Mutations in a helical minibinder against a SUKH-4 immunity protein

The target was a SUKH-4 immunity protein from Micromonosporaceae, or possibly one domain of it. Its site combined a largely nonpolar helical surface with neighbouring strands, loops and charged side chains.

Target sequence: MRELVPLGERAAGPHGPDTLTNGAPVSGNQAALPEQFVAFMADPVLRDSVPTCTSCYWASDIPWAPSPVHQGAQLVRFLNDQQGCLFWYLHLLPDGRHEVLCGAEAYDLGVVPQEEAHEDLVRVADDFDQFIARFWIENLAWYEVVGQKRSDEDLSEPVWEYVRHYASAEPSAAG

Starting binder sequence: MSEEDFEELLEMDYEEAKEYILSLDEEDRIDLIKDMFVLMGLIAKDGDPKYVKVYKLIEKIFMQ

Predicted complex (target, then binder):
């Protein structure tokens, strides 16, 4: 049974916490990045506070790509699944807003046809702070449900509230 | 998640999955959300595109 360990504590190799901040682009794109994102990615204490029981790791170089689904928007890959099967992006909109998308393709490494990209990319949060809160809770939920095999009565209040919130809500239309 | 439920979801498109999930009562939706956490672990362990597809489908329906 694997213990719940923050990814930064378990990532002793090339993907450790210090490499995430060293990989940030310097080309002036940082002026377009959300302030909270820059602060989070620059702070290994904040990054290490996020439970990563599924072994996702923060991007070391934070690569950029043009968005295939929104003209003038940019994708900034910031979080990776350890198997290379899922990637999380800031979706930086031309008007200065952002959202968080998840997909199975590495959009900074190759061309993905627009039709495939629309089917691949899923919005998972309205902004970076909401994503971190959600990701934190989902990793804790994994630990309690899968790792510890807790019954519903034994789930922690934050995990139970998360599960019930989505179970009782009306599913929304896909964005 | 039972293998049968997984295989059914794997063959659904978004509209089919949305209708399926809308037909579930709350208790069954709780079970499906818990299955999403199981899929997170399977993706981290095996990296099978089929787990990724079903995980994203559930994400798209519940988290949108």
């Amino acid at each position: 049974m694997r213990e719940l360990v923050p990814l930064g504590e378990r990532a002793a190799g090339p993907h450790g916490p210090d490499t995430l901040t060293n990989g940030a682009p310097v080309s002036g794109n940082q002026a377009a990045l959300p302030e909270q994102f820059v602060a989070f990615m620059a702070d290994p204490v904040l990054r290490d506070s996020v439970p990563t029981c599924t072994s996702c790791y923060w991007a070391s170089d934070i690569p950029w790509a043009p968005s295939p689904v929104h003209q003038g928007a940019q994708l900034v890959r910031f979080l990776n699944d350890q198997q290379g099967c899922l990637f999380w992006y800031l979706h930086l909109l031309p008007d200065g807003r952002h959202e968080v998308l998840c997909g199975a393709e590495a959009y900074d490494l190759g061309v993905v046809p627009q039709e495939e990209a629309h089917e691949d990319l899923v919005r998972v949060a309205d902004d970076f702070d909401q994503f971190i809160a959600r990701f934190w809770i989902e990793n804790l939920a994994w630990y309690e449900v899968v790792g510890q095999k807790r019954s519903d009565e034994d789930l922690s209040e934050p995990v139970w509230e998360y599960v019930r919130h989505y179970a009782s809500a009306e599913p929304s239309a896909a964005g | 998640m039972s293998e049968e439920d997984f295989e059914e979801l794997l063959e659904m498109d978004y509209e089919e999955a949305k209708e399926y999930i809308l037909s579930l009562d709350e208790e069954d939706r709780i079970d499906l959300i818990k299955d999403m956490f199981v899929l997170m672990g399977l993706i981290a362990k095996d990296g099978d595109p089929k787990y990724v597809k079903v995980y994203k489908l559930i994400e798209k329906i519940f988290m949108q």

All structures and outcomes here were computed, and none was confirmed by experiment.

The binder had 64 residues, so all higher numbers belong to the target, and all mutations to the binder. Its third helix laid I30, I33 and F37 against a patch that included target W160, Y162, V163 and Y166. Its fourth helix reached target L86, D120, V122 and R134. Each design was made from, and compared with, the best one so far, called the working design.

M63Q, in the binder's tail, was expected to hurt binding. Methionine had rested against target R134, Y162 and Y166, whereas glutamine touched V124 instead. A polar amide was probably a poor substitute beside the two aromatic rings.

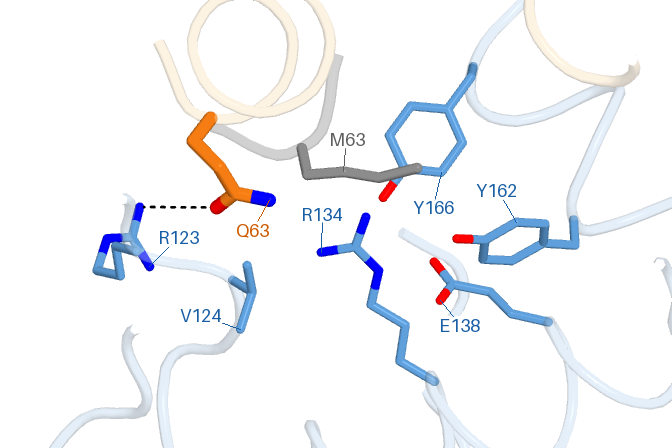
M63Q is shown near target R134, Y162 and Y166, with the old side chain gray, the new one orange and target residues blue. Each close-up shows one of several predicted models, with close polar atoms joined by dashes; the text follows the consensus of the predictions, so the two can differ.

K34N, in the third helix, was expected to hurt badly. Lysine had lain against target V145 and formed a salt bridge with D152. The variant could not be placed reliably on the target, but short, neutral asparagine presumably lacked the reach and charge for that pairing.

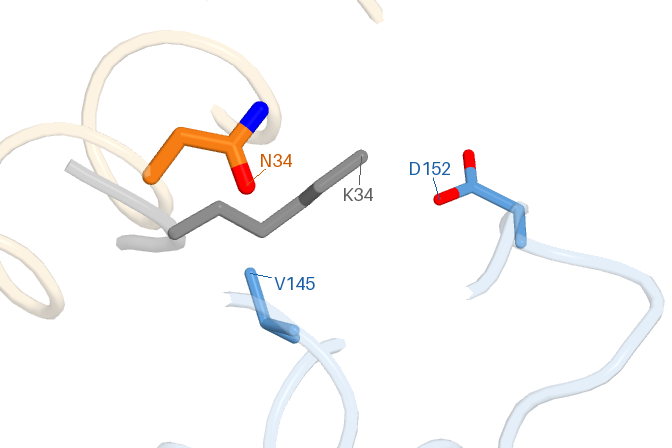
K34N is overlaid on the earlier design's pose, beside target V145 and D152.

K18A+I43M was also predicted to hurt severely. Binder K18, in the second helix, had only grazed target S172, while I43, in the third, had packed against L86. No dependable binding arrangement emerged, and the damage could not be assigned to either mutation.

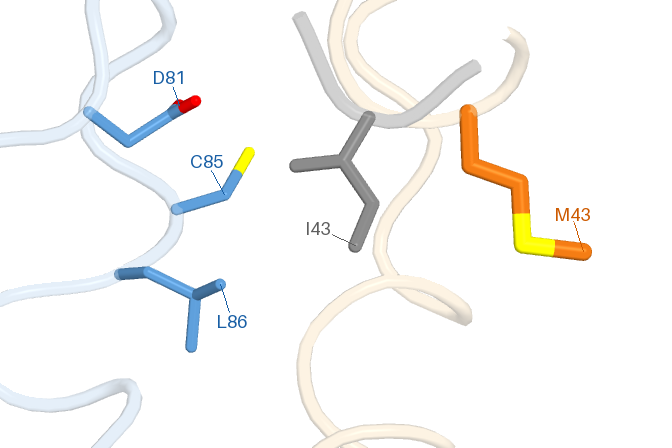
I43M is superimposed on the earlier pose, near target D81, C85 and L86.

A large loss was expected from Y14K+Q64R. Binder Y14, in the second helix, had no lasting target contact, while the terminal Q64 had hydrogen-bonded to the backbone of target R123. Disturbing that bond may have contributed, although the variant's position was too uncertain to tell.

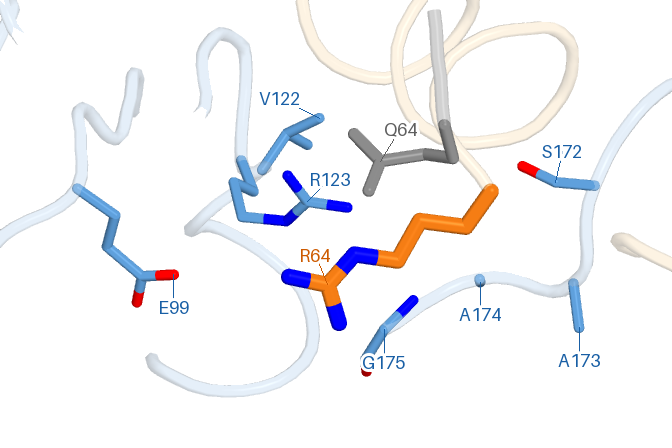
Q64R is laid onto the earlier pose, with target V122 and R123 nearby.

M40F, in the third helix, was expected to hurt greatly. Methionine had fitted against target T54 and E138, and with phenylalanine the binder found no convincing placement. A rigid ring may not have suited a partly polar spot that accommodated a flexible chain.

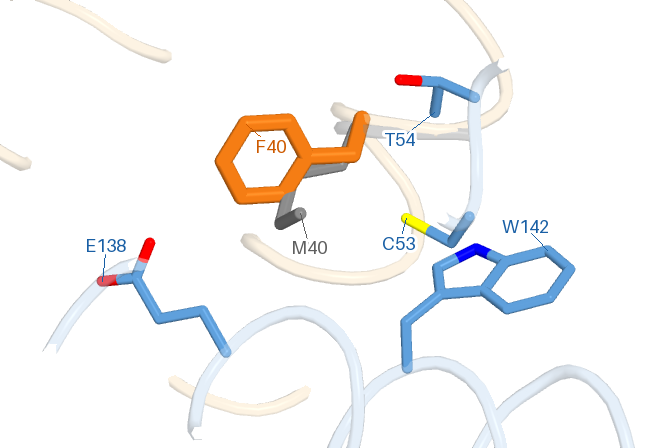
M40F appears with target T54, E138 and W142.

V52T+F62L, both in the fourth helix, was expected to help and became the working design. Valine had packed against target C85 and L86, whereas threonine, similar in size but bearing a hydroxyl, hydrogen-bonded to the C85 backbone. Leucine kept little of phenylalanine's contact with target Y166. The new bond was a plausible source of the gain, but neither mutation was tested alone.

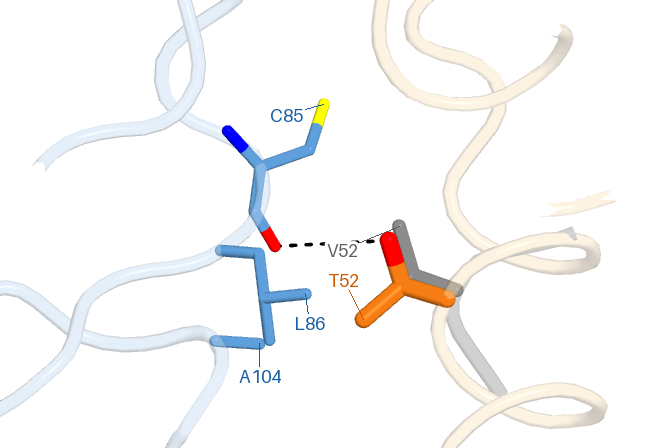
V52T is shown beside target C85, L86 and A104.

F6L, in the first helix, was predicted to help as well and was carried forward. Neither side chain made steady contact with the target. Elsewhere, binder K56 replaced I43 against target L86, but the contacts did not clearly explain the benefit.

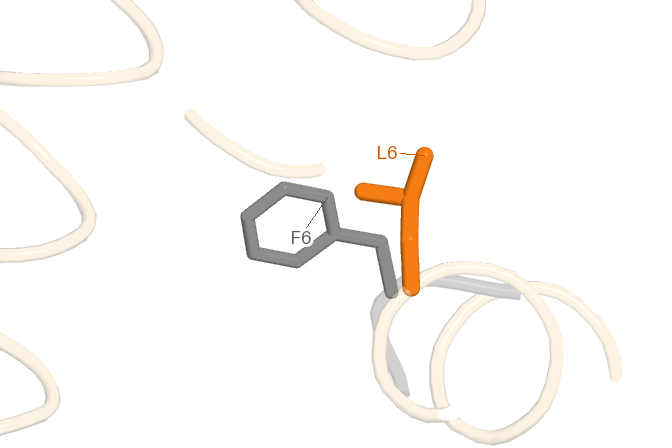
F6L is shown with no target residue close enough to draw.

K18I+T52I was expected to hurt. Binder position 18 stayed off the interface, while isoleucine at 52 exchanged the hydrogen bond to target C85 for packing against A104. Binder Y55 and K56 also left target L86, although I43 returned to it. This fitted a useful role for the threonine hydroxyl without isolating it.

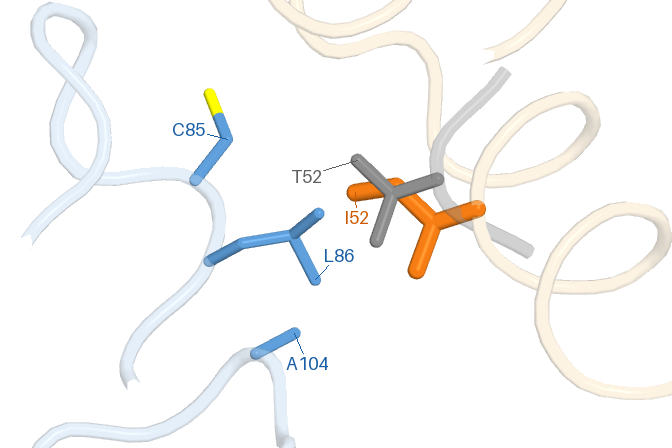
T52I appears near target C85, L86 and A104.

On its own, Q64Y was predicted to hurt badly. The hydrogen bond to the target R123 backbone disappeared, and tyrosine merely brushed R123, V124 and P171. The ring apparently offered no replacement for the bond to that strand.

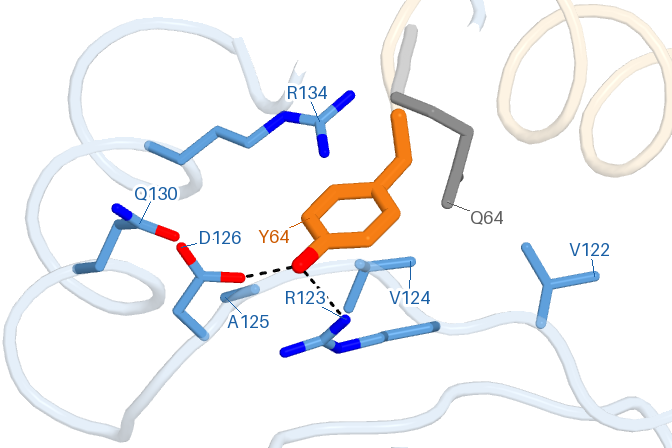
Q64Y is shown alongside target V122, R123 and V124.

The prediction for I33W+E59Y was that it would hurt. In the third helix, tryptophan kept target V163 and Y166 and traded A167 for Y162, which binder F37 no longer touched. In the fourth, tyrosine gave up glutamate's salt bridge with target R134 and hydrogen-bonded to E138. Either crowding by the larger ring or the lost charge pair could have been responsible.

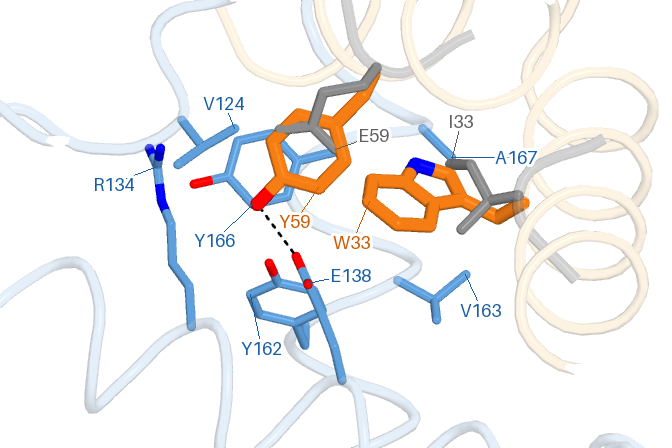
I33W+E59Y is shown among target R134, E138, Y162, V163 and Y166.

K60Y, in the fourth helix, was expected to hurt severely. Both side chains packed against target V122, so the direct contact did not explain the result. Binder F37, M40 and E59 lost contact with target Y162, E138 and V122 respectively, suggesting a wider shift that gains elsewhere did not offset.

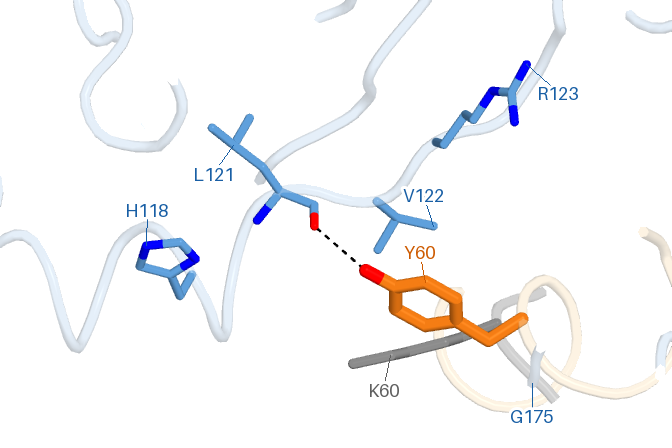
K60Y appears beside target L121, V122 and R123.

G41E+M63I was likewise expected to hurt a great deal. Glycine in the third helix had hardly reached the target, while glutamate packed against W142 and formed a salt bridge with target R2. Isoleucine in the tail kept target Y166 but exchanged Y162 for R134. The added salt bridge was evidently not enough, though the cost could have come from either position.

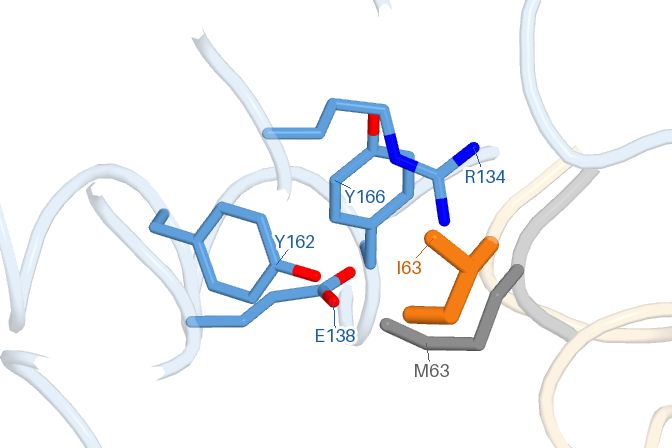
M63I is shown with target R134, Y162 and Y166.

Q64F carried a large predicted penalty. Phenylalanine lay along target R123, V124 and A125 but lacked glutamine's backbone hydrogen bond. Together with Q64Y, this suggested that the polar link was worth more here than aromatic packing.

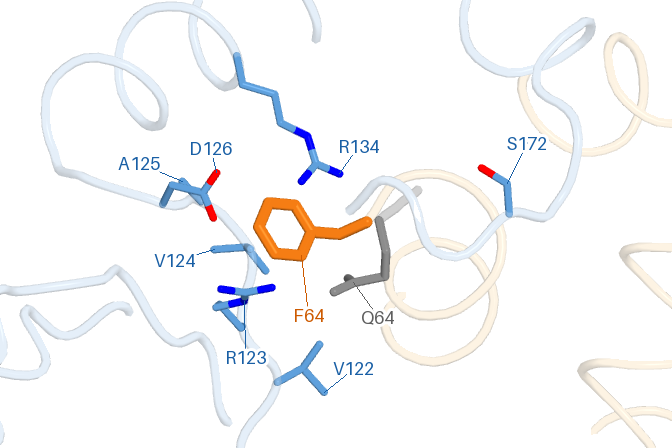
Q64F appears next to target R123, V124 and A125.

M36K, in the third helix, was expected to help and joined the working design. Methionine had made no steady target contact, whereas lysine formed a salt bridge with E138, despite also approaching the positive R134. Because target E138 lay close to binder E59, the lysine may also have eased repulsion between those acids. Binder F37 gained contact with E138 as M40 lost it, and I43 regained target L86.

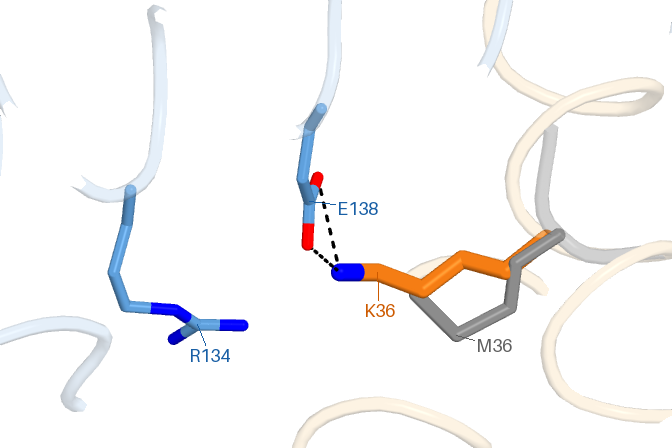
M36K is shown with target R134 and E138.

F37I+Q64V was predicted to hurt. In the middle of the third helix, isoleucine kept target E138, A141 and Y162 and added W142, but lost phenylalanine's reach to V145 and V163. Valine in the tail lost the bond to target R123. Since other replacements of Q64 had been costly alone, the share due to F37I remained unclear.

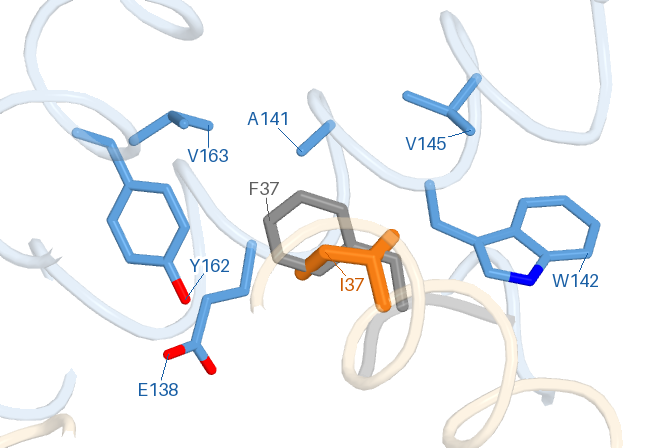
F37I appears among target A141, W142, V145, Y162 and V163.

I30E+Q64Y was expected to hurt substantially. Glutamate stayed against target W160 and V163 and formed a salt bridge with R164, but binder E26 lost its own bridge to that arginine. Tyrosine hydrogen-bonded to target D126 in place of the R123 backbone. Q64Y alone had already been very damaging, so little could be concluded about I30E.

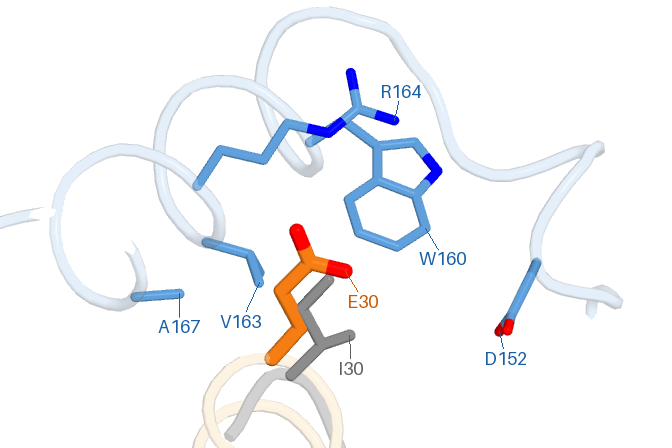
I30E is shown near target W160, V163, R164 and A167.

Together, the fourth-helix mutations K56Y+E59Q were expected to hurt. Tyrosine kept lysine's packing against target C102 and V122, but replaced its salt bridge and hydrogen bond to D120 with a bond to the G103 backbone. Glutamine kept glutamate's packing but lost the bridge to target R134. Removing these charge pairs probably outweighed any relief from repulsion near E138.

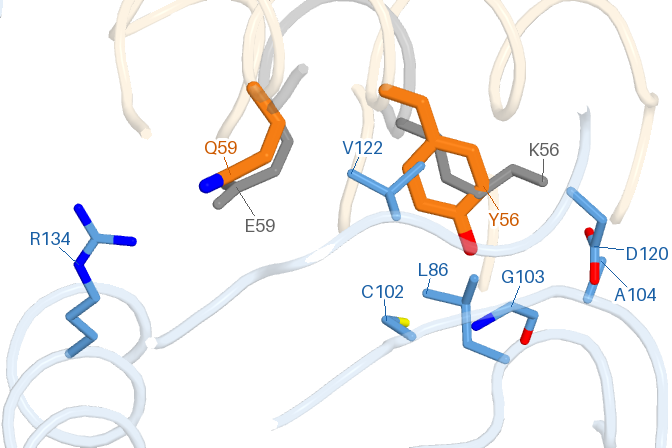
K56Y+E59Q appears with target C102, G103, D120, V122 and R134.

E59D was expected to make little difference and was not kept. The shorter aspartate lost packing against target V122 and V124 but preserved the salt bridge with R134, still near E138. Charge therefore seemed to matter more than length at this position.

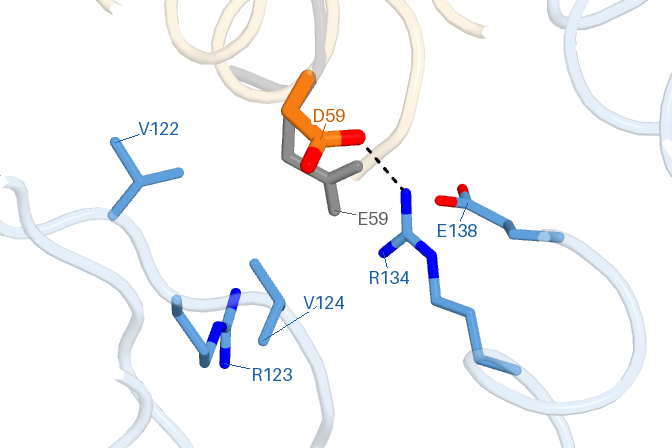
E59D is shown beside target V122, V124, R134 and E138.

K56Y by itself was predicted to hurt. Tyrosine packed against target L86, C102 and V122 but lost lysine's bonds to D120, and binder T52 lost its hydrogen bond to C85. The mutation was thus unfavorable even with E59 intact, most likely because a ring could not replace the pairing with D120.

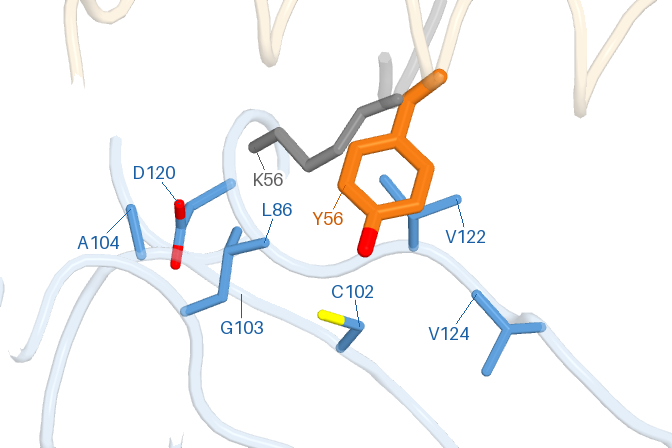
K56Y appears near target L86, C102, D120 and V122.

The best design overall carried F6L+M36K+V52T+F62L. It was predicted to bind far better than the starting binder, and its interface was modelled with confidence.

Final binder sequence: MSEEDLEELLEMDYEEAKEYILSLDEEDRIDLIKDKFVLMGLIAKDGDPKYTKVYKLIEKILMQ

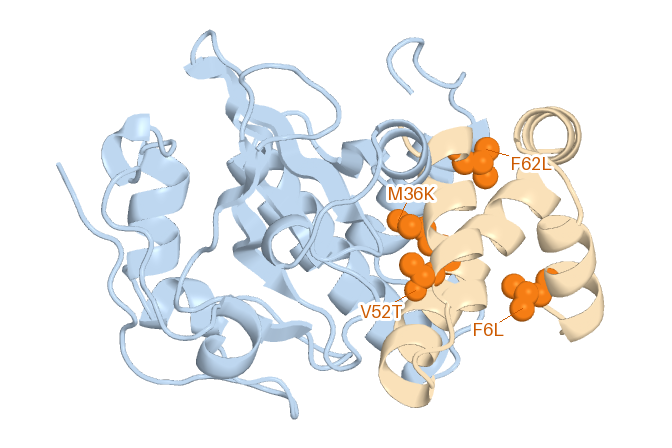
The whole final complex is shown with the target pale blue, the binder pale orange and the side chains of F6L+M36K+V52T+F62L as orange spheres.

The predictions favored a nonpolar core surrounded by well-matched polar contacts. Binder I30, I33, F37 and M63 covered the target's helical patch around Y162, V163 and Y166, while flexible M40 met target T54 and I43 and Y55 met L86. Of these binder positions, only 40 and 63 were mutated alone, and both fared better as methionine. Around the core, the preferred residues were lysines at 34, 36 and 56, facing target D152, E138 and D120, and either acid at 59, facing R134. Glutamine at 64 and, less certainly, threonine at 52 supplied useful hydrogen bonds to the target backbone. Leucine at 6 helped for reasons the contacts left open, and leucine at 62 was tested only as part of a pair.

The predictions argued against aromatic rings at binder positions 40, 56, 60 and 64, and against neutral amides at 34 and 63. Added packing generally did not repay the loss of an established salt bridge or backbone hydrogen bond.